User: An arginine reaches out from a strand of the archaeal small ribosomal subunit protein eS24, with more basic residues around it and a pair of leucines nearby. That site is the target for a 64-residue helical minibinder.

The target sequence is: MEIEIQKQIEVPLLNRQRVSVMVTYDGGATPSILQFKDIIASKLKIQKDLIAIRHVYQSYGFPKAKVIVHIYKTREELLRLEKLKKVERKQVEAAKKAAEEKAKAEAKKGAE

The starting binder is: SDEDSEDEFREVVKEVERKYKELKESGKLSKEALIKIYEELAPRLSKDQVDELAEIFIVLLAKV

The predicted pose of the binder on its target:
């Protein structure tokens, strides 16, 4: 199983990195989330409890996937963010909804 | 391309940091001002990236 880091983006406000990883597995079954986490942590030499798998984009017809990984500086920062997400959920959902409505309006204007 | 999309996300994150700093230094930091920044920048991003932008704003809103 081969791993290629495609992009690393620092997000200082979250004390976190967003990392895009391409994983190629040699004709085997698609790895589980835990298997992706183990392999990526091993490759990057980072404790796996500092890693969260956000998205797995499987390539149709190919034994490869693009994996979006979050890497935290400390376990405490990971837990703090997860707690804030639960507390501020209403504001988060409102902001996402507003952005979706703006995107719809932009698309409508382009269609006219 | 995927690389261009991630470069756009990087630029958006930098812009959020800059606008936040400006609001804080000018004494104009508010939840409403932060939400306006989110609404301005989120349409530039993919759905996955918008989820991550929302997490940034969760942290920022908690500071206000």
């Amino acid at each position: 199983m081969e791993i290629e880091i495609q992009k690393q983006i620092e997000v200082p406000l979250l004390n976190r990195q967003r990392v895009s990883v391409m994983v190629t597995y040699d004709g085997g079954a698609t790895p589980s989330i835990l298997q992706f986490k183990d392999i990526i942590a091993s490759k990057l030499k980072i404790q796996k409890d500092l890693i969260a798998i956000r998205h797995v984009y499987q390539s149709y017809g190919f034994p490869k996937a693009k994996v979006i990984v979050h890497i935290y500086k400390t376990r405490e920062e990971l837990l703090r963010l997860e707690k804030l997400k639960k507390v501020e959920r209403k504001q988060v959902e409102a902001a996402k909804k507003a952005a979706e409505e703006k995107a719809k309006a932009e698309a409508k204007k382009g269609a006219e | 391309s995927d690389e261009d999309s991630e470069d756009e996300f990087r630029e958006v994150v930098k812009e959020v940091e800059r606008k936040y700093k400006e609001l804080k230094e000018s004494g104009k930091l508010s939840k409403e001002a932060l939400i306006k920044i989110y609404e301005e920048l989120a349409p530039r991003l993919s759905k996955d990236q918008v989820d991550e932008l929302a997490e940034i704003f969760i942290v920022l809103l908690a500071k206000v």

How do they fit together?

Advisor: The arginine is the target's Arg18. The binder's first and third helices lie across it and the neighboring Leu13 and Leu14, while the second helix meets the target farther along, near Ala95. Every structure and outcome here is a computed prediction, plausible but never measured. Each mutant is compared with the baseline, the best design so far.

User: The binder's Lys21, in the first helix, has no lasting contact with the target. With Lys21→Arg, is binding tightened or loosened?

Advisor: Seemingly neither, in the model. Arginine keeps the charge and finds no steady partner either, so the starting design remains the baseline.

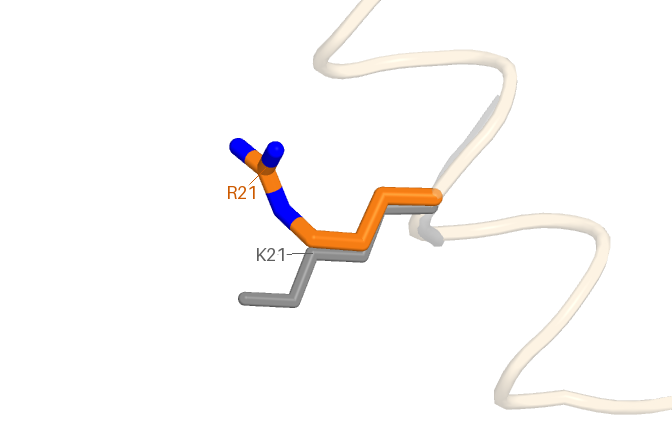
Lys21→Arg, with no target residue near enough to draw; close-ups show the old side chain in gray, the new one in orange and target residues in blue. Dashes in these pictures mark polar contacts in a single prediction; only those that persist from model to model count as bonds in the text.

User: The binder's Ala54, in the third helix, just grazes the target's Val92 and Lys96. Does Ala54→Lys raise, lower or preserve binding?

Advisor: It is predicted to preserve it. The lysine only brushes the target's Val92 and Glu93. Elsewhere, binder Ile35 picks up target Ala95, and binder Ile58 loses target Lys85. The position seems too peripheral to matter much, and alanine stays.

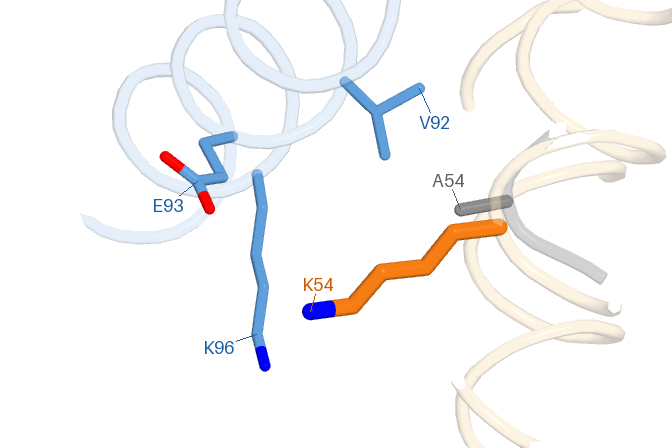
Ala54→Lys beside the target's Val92, Glu93 and Lys96.

User: What is the expected affinity change if that same lightly touching alanine becomes aromatic, with Ala54→Phe?

Advisor: None to speak of is expected. The ring does rest against the target's Val92, Glu93 and Lys96, but covering this largely polar edge apparently earns little. The baseline is unchanged.

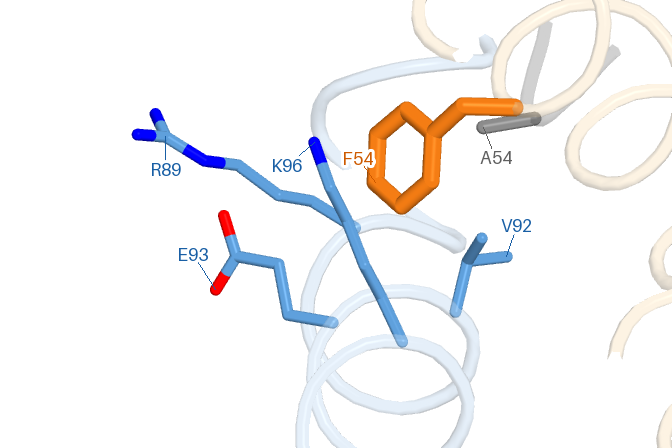
Ala54→Phe with the target's Arg89, Val92, Glu93 and Lys96.

User: Next along the helix, the binder's Glu55 forms salt bridges with the target's Arg16, Arg54 and Lys85. Will the target be bound less tightly after Glu55→Met?

Advisor: Yes, less tightly, the model predicts. Methionine packs against the target's Leu14 and Leu81, and again binder Ile35 gains Ala95 while Ile58 loses Lys85. The salt bridges are gone, and hydrophobic contact probably cannot repay leaving a basic cluster without its counter-charge. Glu55 is kept.

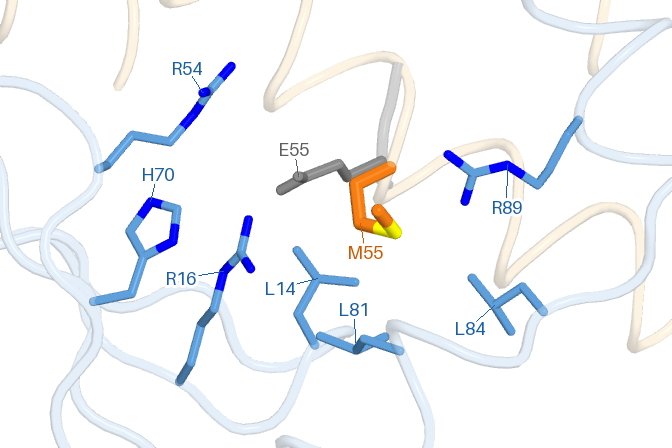
Glu55→Met among target residues including Leu14, Arg16, Arg54 and Leu81.

User: The binder's Glu52, also in the third helix, pairs with the target's Arg16 and Arg18 and hydrogen-bonds to its His70. Does Glu52→Asn tighten or loosen binding?

Advisor: It loosens it greatly, by the look of the prediction. The binder no longer has a reliable placement, so there are no new contacts to describe. Asparagine can hydrogen-bond but is neutral, which suggests that the two arginines need a negative charge here. The mutant is dropped.

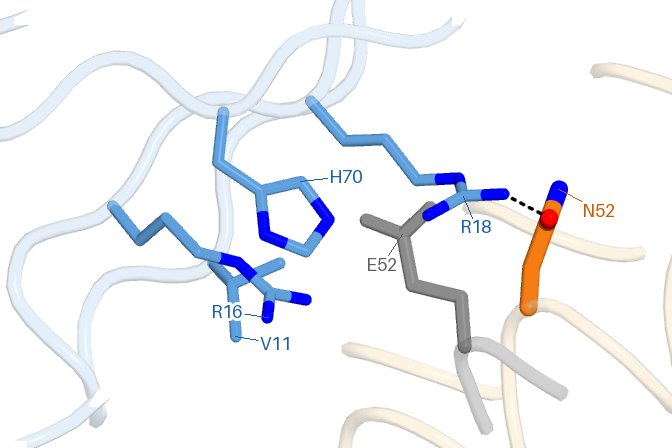
Glu52→Asn near the target's Val11, Arg16, Arg18 and His70.

User: One turn on, the binder's Ile56 nestles against the target's Val11, Leu13 and Leu14. Is binding raised, lowered or preserved by Ile56→Thr?

Advisor: Lowered, according to the model, which is unsure where this mutant sits. Threonine is smaller and carries a hydroxyl, so it likely covers that hydrophobic patch poorly. Isoleucine stays.

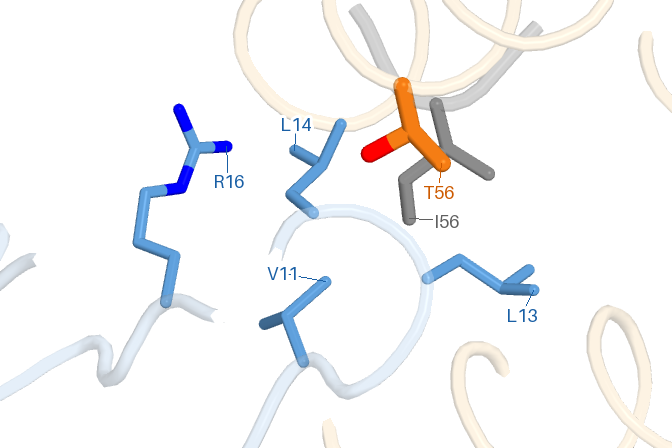
Ile56→Thr facing the target's Val11, Leu13, Leu14 and Arg16.

User: In the first helix, the binder's Arg10 lies on the target's Ile9 and hydrogen-bonds to the backbone of Gln8, but sits close to the like charge of Lys7. What affinity change is expected for Arg10→Val?

Advisor: A predicted decrease, with no trustworthy binding arrangement. Valine removes both the repulsion and the hydrogen bond, and it branches close to the backbone, which helices tend to dislike. That awkward shape may be the trouble, though this mutant alone cannot separate the causes. The baseline keeps Arg10.

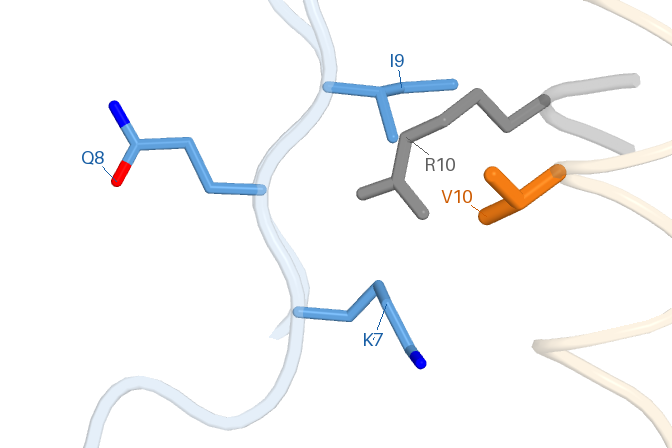
Arg10→Val alongside the target's Lys7, Gln8 and Ile9.

User: The binder's Val59, in the third helix, touches the target's Leu14. Will the target be held less tightly after Val59→Ala?

Advisor: Yes, the computed binding is weaker. Alanine still meets Leu14, but the binder shifts. Its Tyr20, Lys31 and Ile35 gain contacts with the target's Leu13, Glu88 and Gln91, respectively, while its Asp2, Glu6 and Asp7 lose their salt bridges to the target's Lys66, Arg18 and Lys7. Valine's bulk may keep the binder seated so that those distant pairs line up. It is retained.

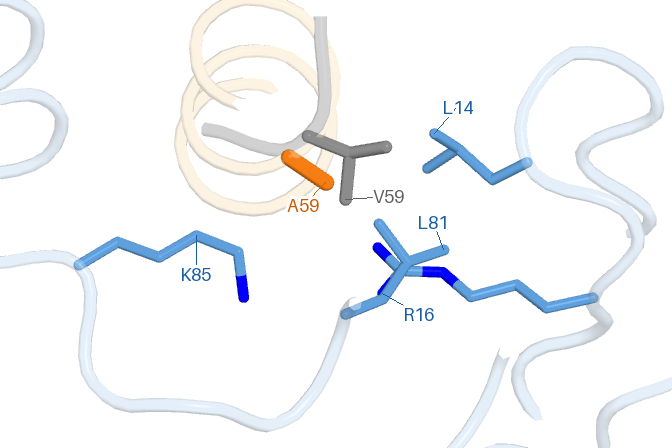
Val59→Ala, with the old binder laid onto the new pose, near the target's Leu14, Arg16, Leu81 and Lys85.

User: The binder's Glu6, in the first helix, packs against the target's Lys7 and Ile9 as well as pairing with Arg18. With Glu6→Leu, is binding tightened or loosened?

Advisor: Loosened a great deal, by the look of it, and the model cannot settle on a docking position. Leucine might pack against Ile9, but it offers Arg18 no charge, and that loss is the likely cause. Glu6 remains.

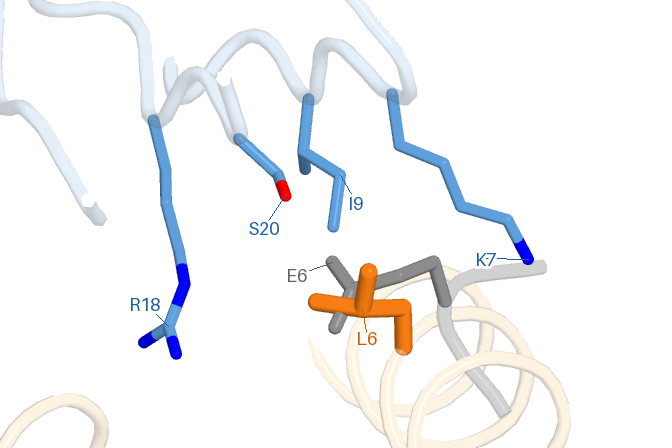
Glu6→Leu with the target's Lys7, Ile9, Arg18 and Ser20.

User: In the second helix, the binder's Tyr38 leans on the target's Ala95 and Lys96. Does Tyr38→Arg raise, lower or preserve binding?

Advisor: It raises predicted binding by a large margin. Yet the arginine has no steady contact with the target, and the one addition elsewhere is binder Glu55 packing against target Leu81. The contacts do not really explain so large a gain. Perhaps the tyrosine holds this part of the target in a way that suits the main interface poorly. The Arg38 mutant becomes the baseline.

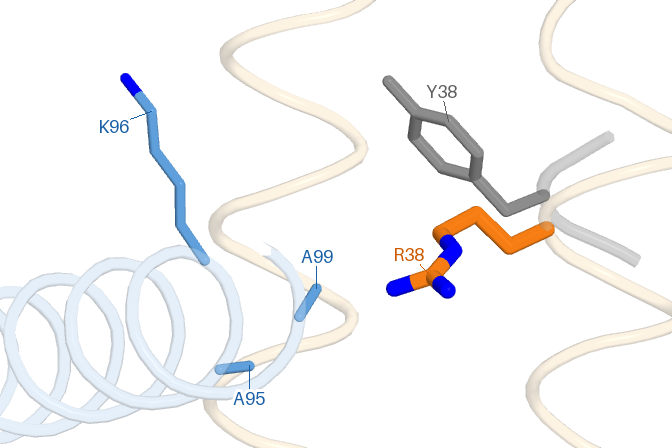
Tyr38→Arg near the target's Ala95, Lys96 and Ala99.

User: In this baseline, the binder's Glu55 still bridges to the target's Arg16, Arg54 and Lys85, and also touches Leu81. What is the expected affinity change for Glu55→Asp?

Advisor: A decrease is expected. Aspartate keeps the salt bridges to Arg16 and Lys85 and the contact with Leu81, but loses Arg54. Being one carbon shorter, it apparently cannot span the whole cluster, so reach seems to matter along with charge. Glutamate stays.

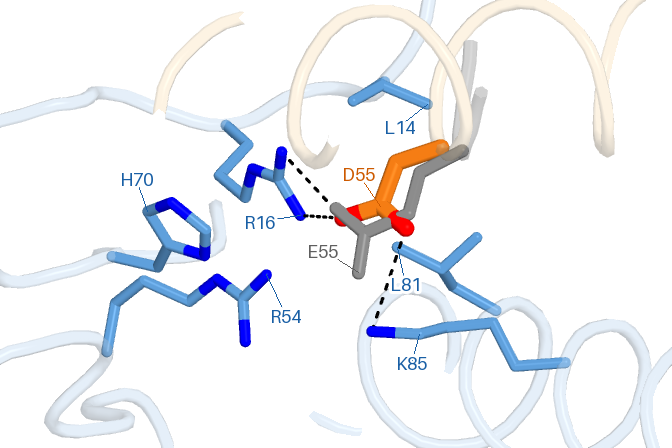
Glu55→Asp among target residues including Arg16, Arg54, Leu81 and Lys85.

User: The binder's Glu39, in the second helix, touched the target's Ala98 at the start but now has no consistent partner. Will binding be less tight after Glu39→Ile?

Advisor: No, about equally tight in the model. Isoleucine has no lasting contact either, presumably because the position lies clear of the target. A hydrogen bond appears between binder Asp48 and target His55, without evident benefit. The baseline stands.

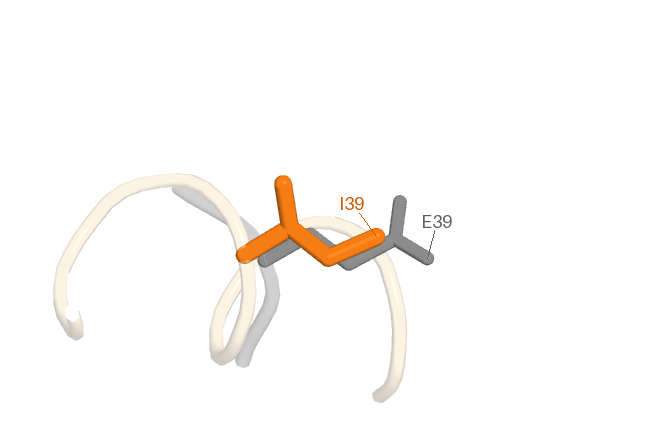
Glu39→Ile, with no target residue close enough to be drawn.

User: Back to the binder's Glu52, which bridges the target's Arg16 and Arg18 and both packs against and hydrogen-bonds to His70. Does Glu52→Asp tighten or loosen binding?

Advisor: It tightens it, by the look of the prediction. Aspartate keeps both salt bridges and the hydrogen bond, giving up only the packing against Arg18 and His70. A shorter, less flexible side chain may deliver the same charge with less motion to surrender. Asparagine, of similar size, fared very poorly on the earlier baseline, which points to the charge as the key. Asp52 joins Arg38 in the new baseline.

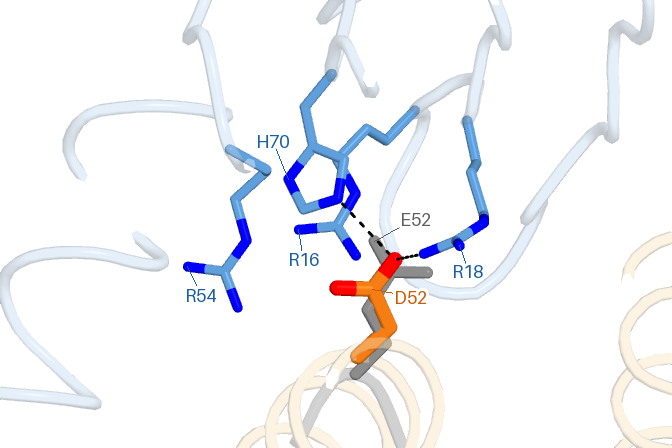
Glu52→Asp with the target's Arg16, Arg18, Arg54 and His70.

User: The binder's Glu55 retains its contacts with the target's Arg16, Arg54, Leu81 and Lys85. Is binding raised, lowered or preserved by Glu55→Tyr?

Advisor: Sharply lowered, the model predicts, and no dependable complex emerges. Tyrosine removes the charge and probably crowds the site too. Neither methionine, aspartate nor tyrosine matches glutamate, which stays.

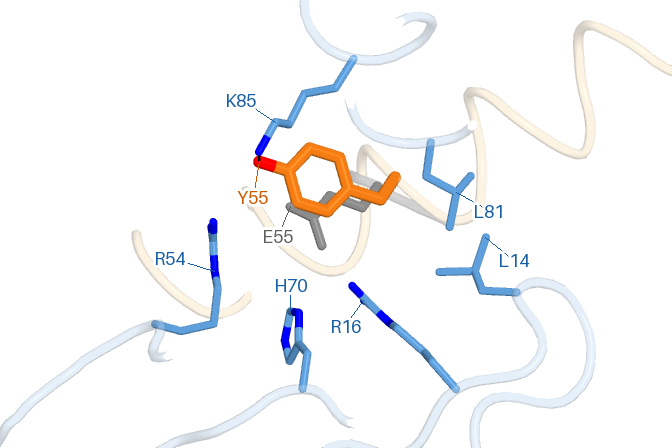
Glu55→Tyr among target residues including Leu14, Arg16, Arg54 and Lys85.

User: The binder's Arg10 still lies on the target's Ile9, bonded to the Gln8 backbone and close to Lys7. What affinity change is expected for Arg10→Ala?

Advisor: None to speak of, as modelled. Alanine keeps the contact with Ile9 and sheds both the hydrogen bond and the repulsion, which may roughly cancel. Arginine thus looks dispensable. Since alanine suits helices, valine's branching is a plausible cause of its earlier loss, although the baselines differ. With nothing gained, Arg10 is kept.

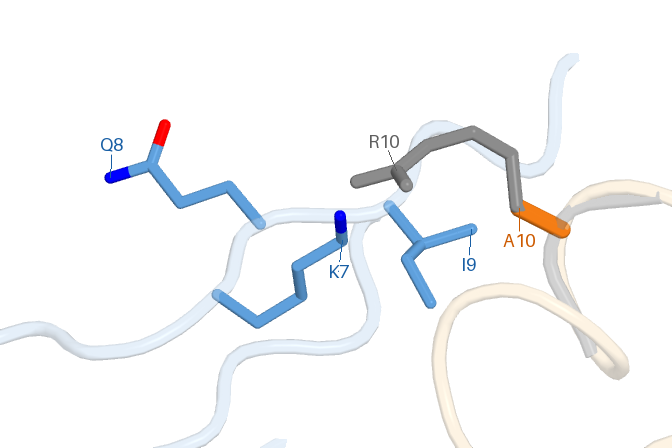
Arg10→Ala alongside the target's Lys7, Gln8 and Ile9.

User: The binder's Arg38 has no steady hold on the target. Will the target be bound less tightly after the reversion Arg38→Tyr, with Asp52 in place?

Advisor: Yes, far less tightly in the prediction. Tyrosine packs against the target's Ala95 and Ala99, while binder Asp51 pairs with target Lys96 and binder Ile58 meets target Val92. However, binder Val13 loses target Val11, and Asp52 loses its salt bridge to Arg16. Gripping the outlying region seems to come at the expense of the central site. Arg38 stays.

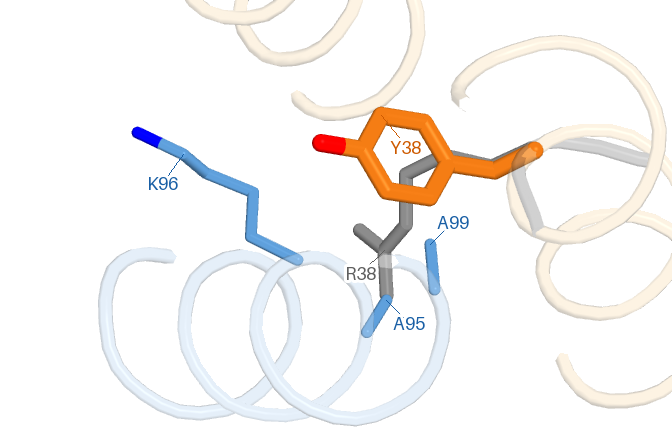
Arg38→Tyr, with the old binder laid onto the new pose, near the target's Ala95, Lys96 and Ala99.

User: The binder's Leu60, in the third helix, rests on the target's Leu13. With Leu60→Phe, is binding tightened or loosened?

Advisor: Much loosened, going by the model. Phenylalanine still touches Leu13, but here too binder Val13 parts from target Val11, and Asp52 loses its bridge to Arg16. The larger ring may wedge the partners slightly apart. Leucine is retained.

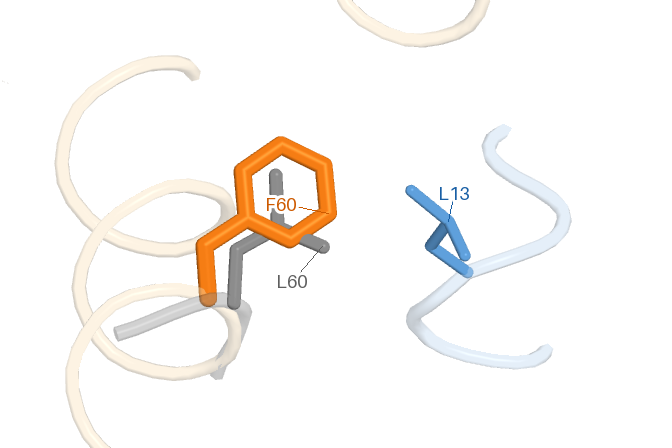
Leu60→Phe against the target's Leu13.

User: Which design comes out best overall?

Advisor: The one carrying Tyr38→Arg and Glu52→Asp. It is predicted to bind far better than the starting design, with a confidently modelled interface.

Its sequence is: SDEDSEDEFREVVKEVERKYKELKESGKLSKEALIKIREELAPRLSKDQVDDLAEIFIVLLAKV

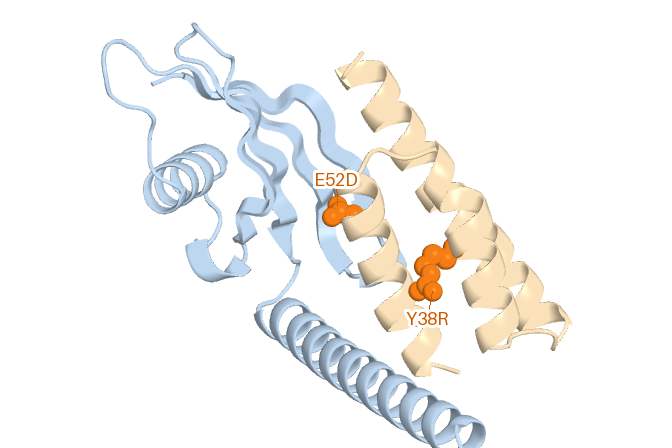
The whole final complex, with the target in pale blue, the binder in pale orange and the changed side chains, Arg38 and Asp52, as orange spheres.

User: So what does this target want from a binder?

Advisor: The predictions favor acidic side chains of the right length facing its basic residues. On the binder, that means Glu6 for the target's Arg18, a short Asp52 for Arg16, Arg18 and His70, and a longer Glu55 for Arg16, Arg54 and Lys85. The binder's Asp2, Asp7 and Asp48 add salt bridges, though no mutant tests them.

They also favor medium-sized aliphatic residues, the binder's Ile56, Val59 and Leu60, over the target's Val11, Leu13 and Leu14. At binder position 38, an arginine that stays clear of the target is much preferred to a tyrosine that touches it. Binder positions 21, 39 and 54 tolerate the changes tried, and position 10 accepts alanine.

The changes to avoid, by these predictions, are neutralizing binder positions 6, 52 or 55, shortening 55, shrinking 56 or 59, putting valine at 10, and placing tyrosine at 38 or phenylalanine at 60. Extra contact at the edges appears to be worth less than keeping the central salt bridges and hydrophobic patch aligned.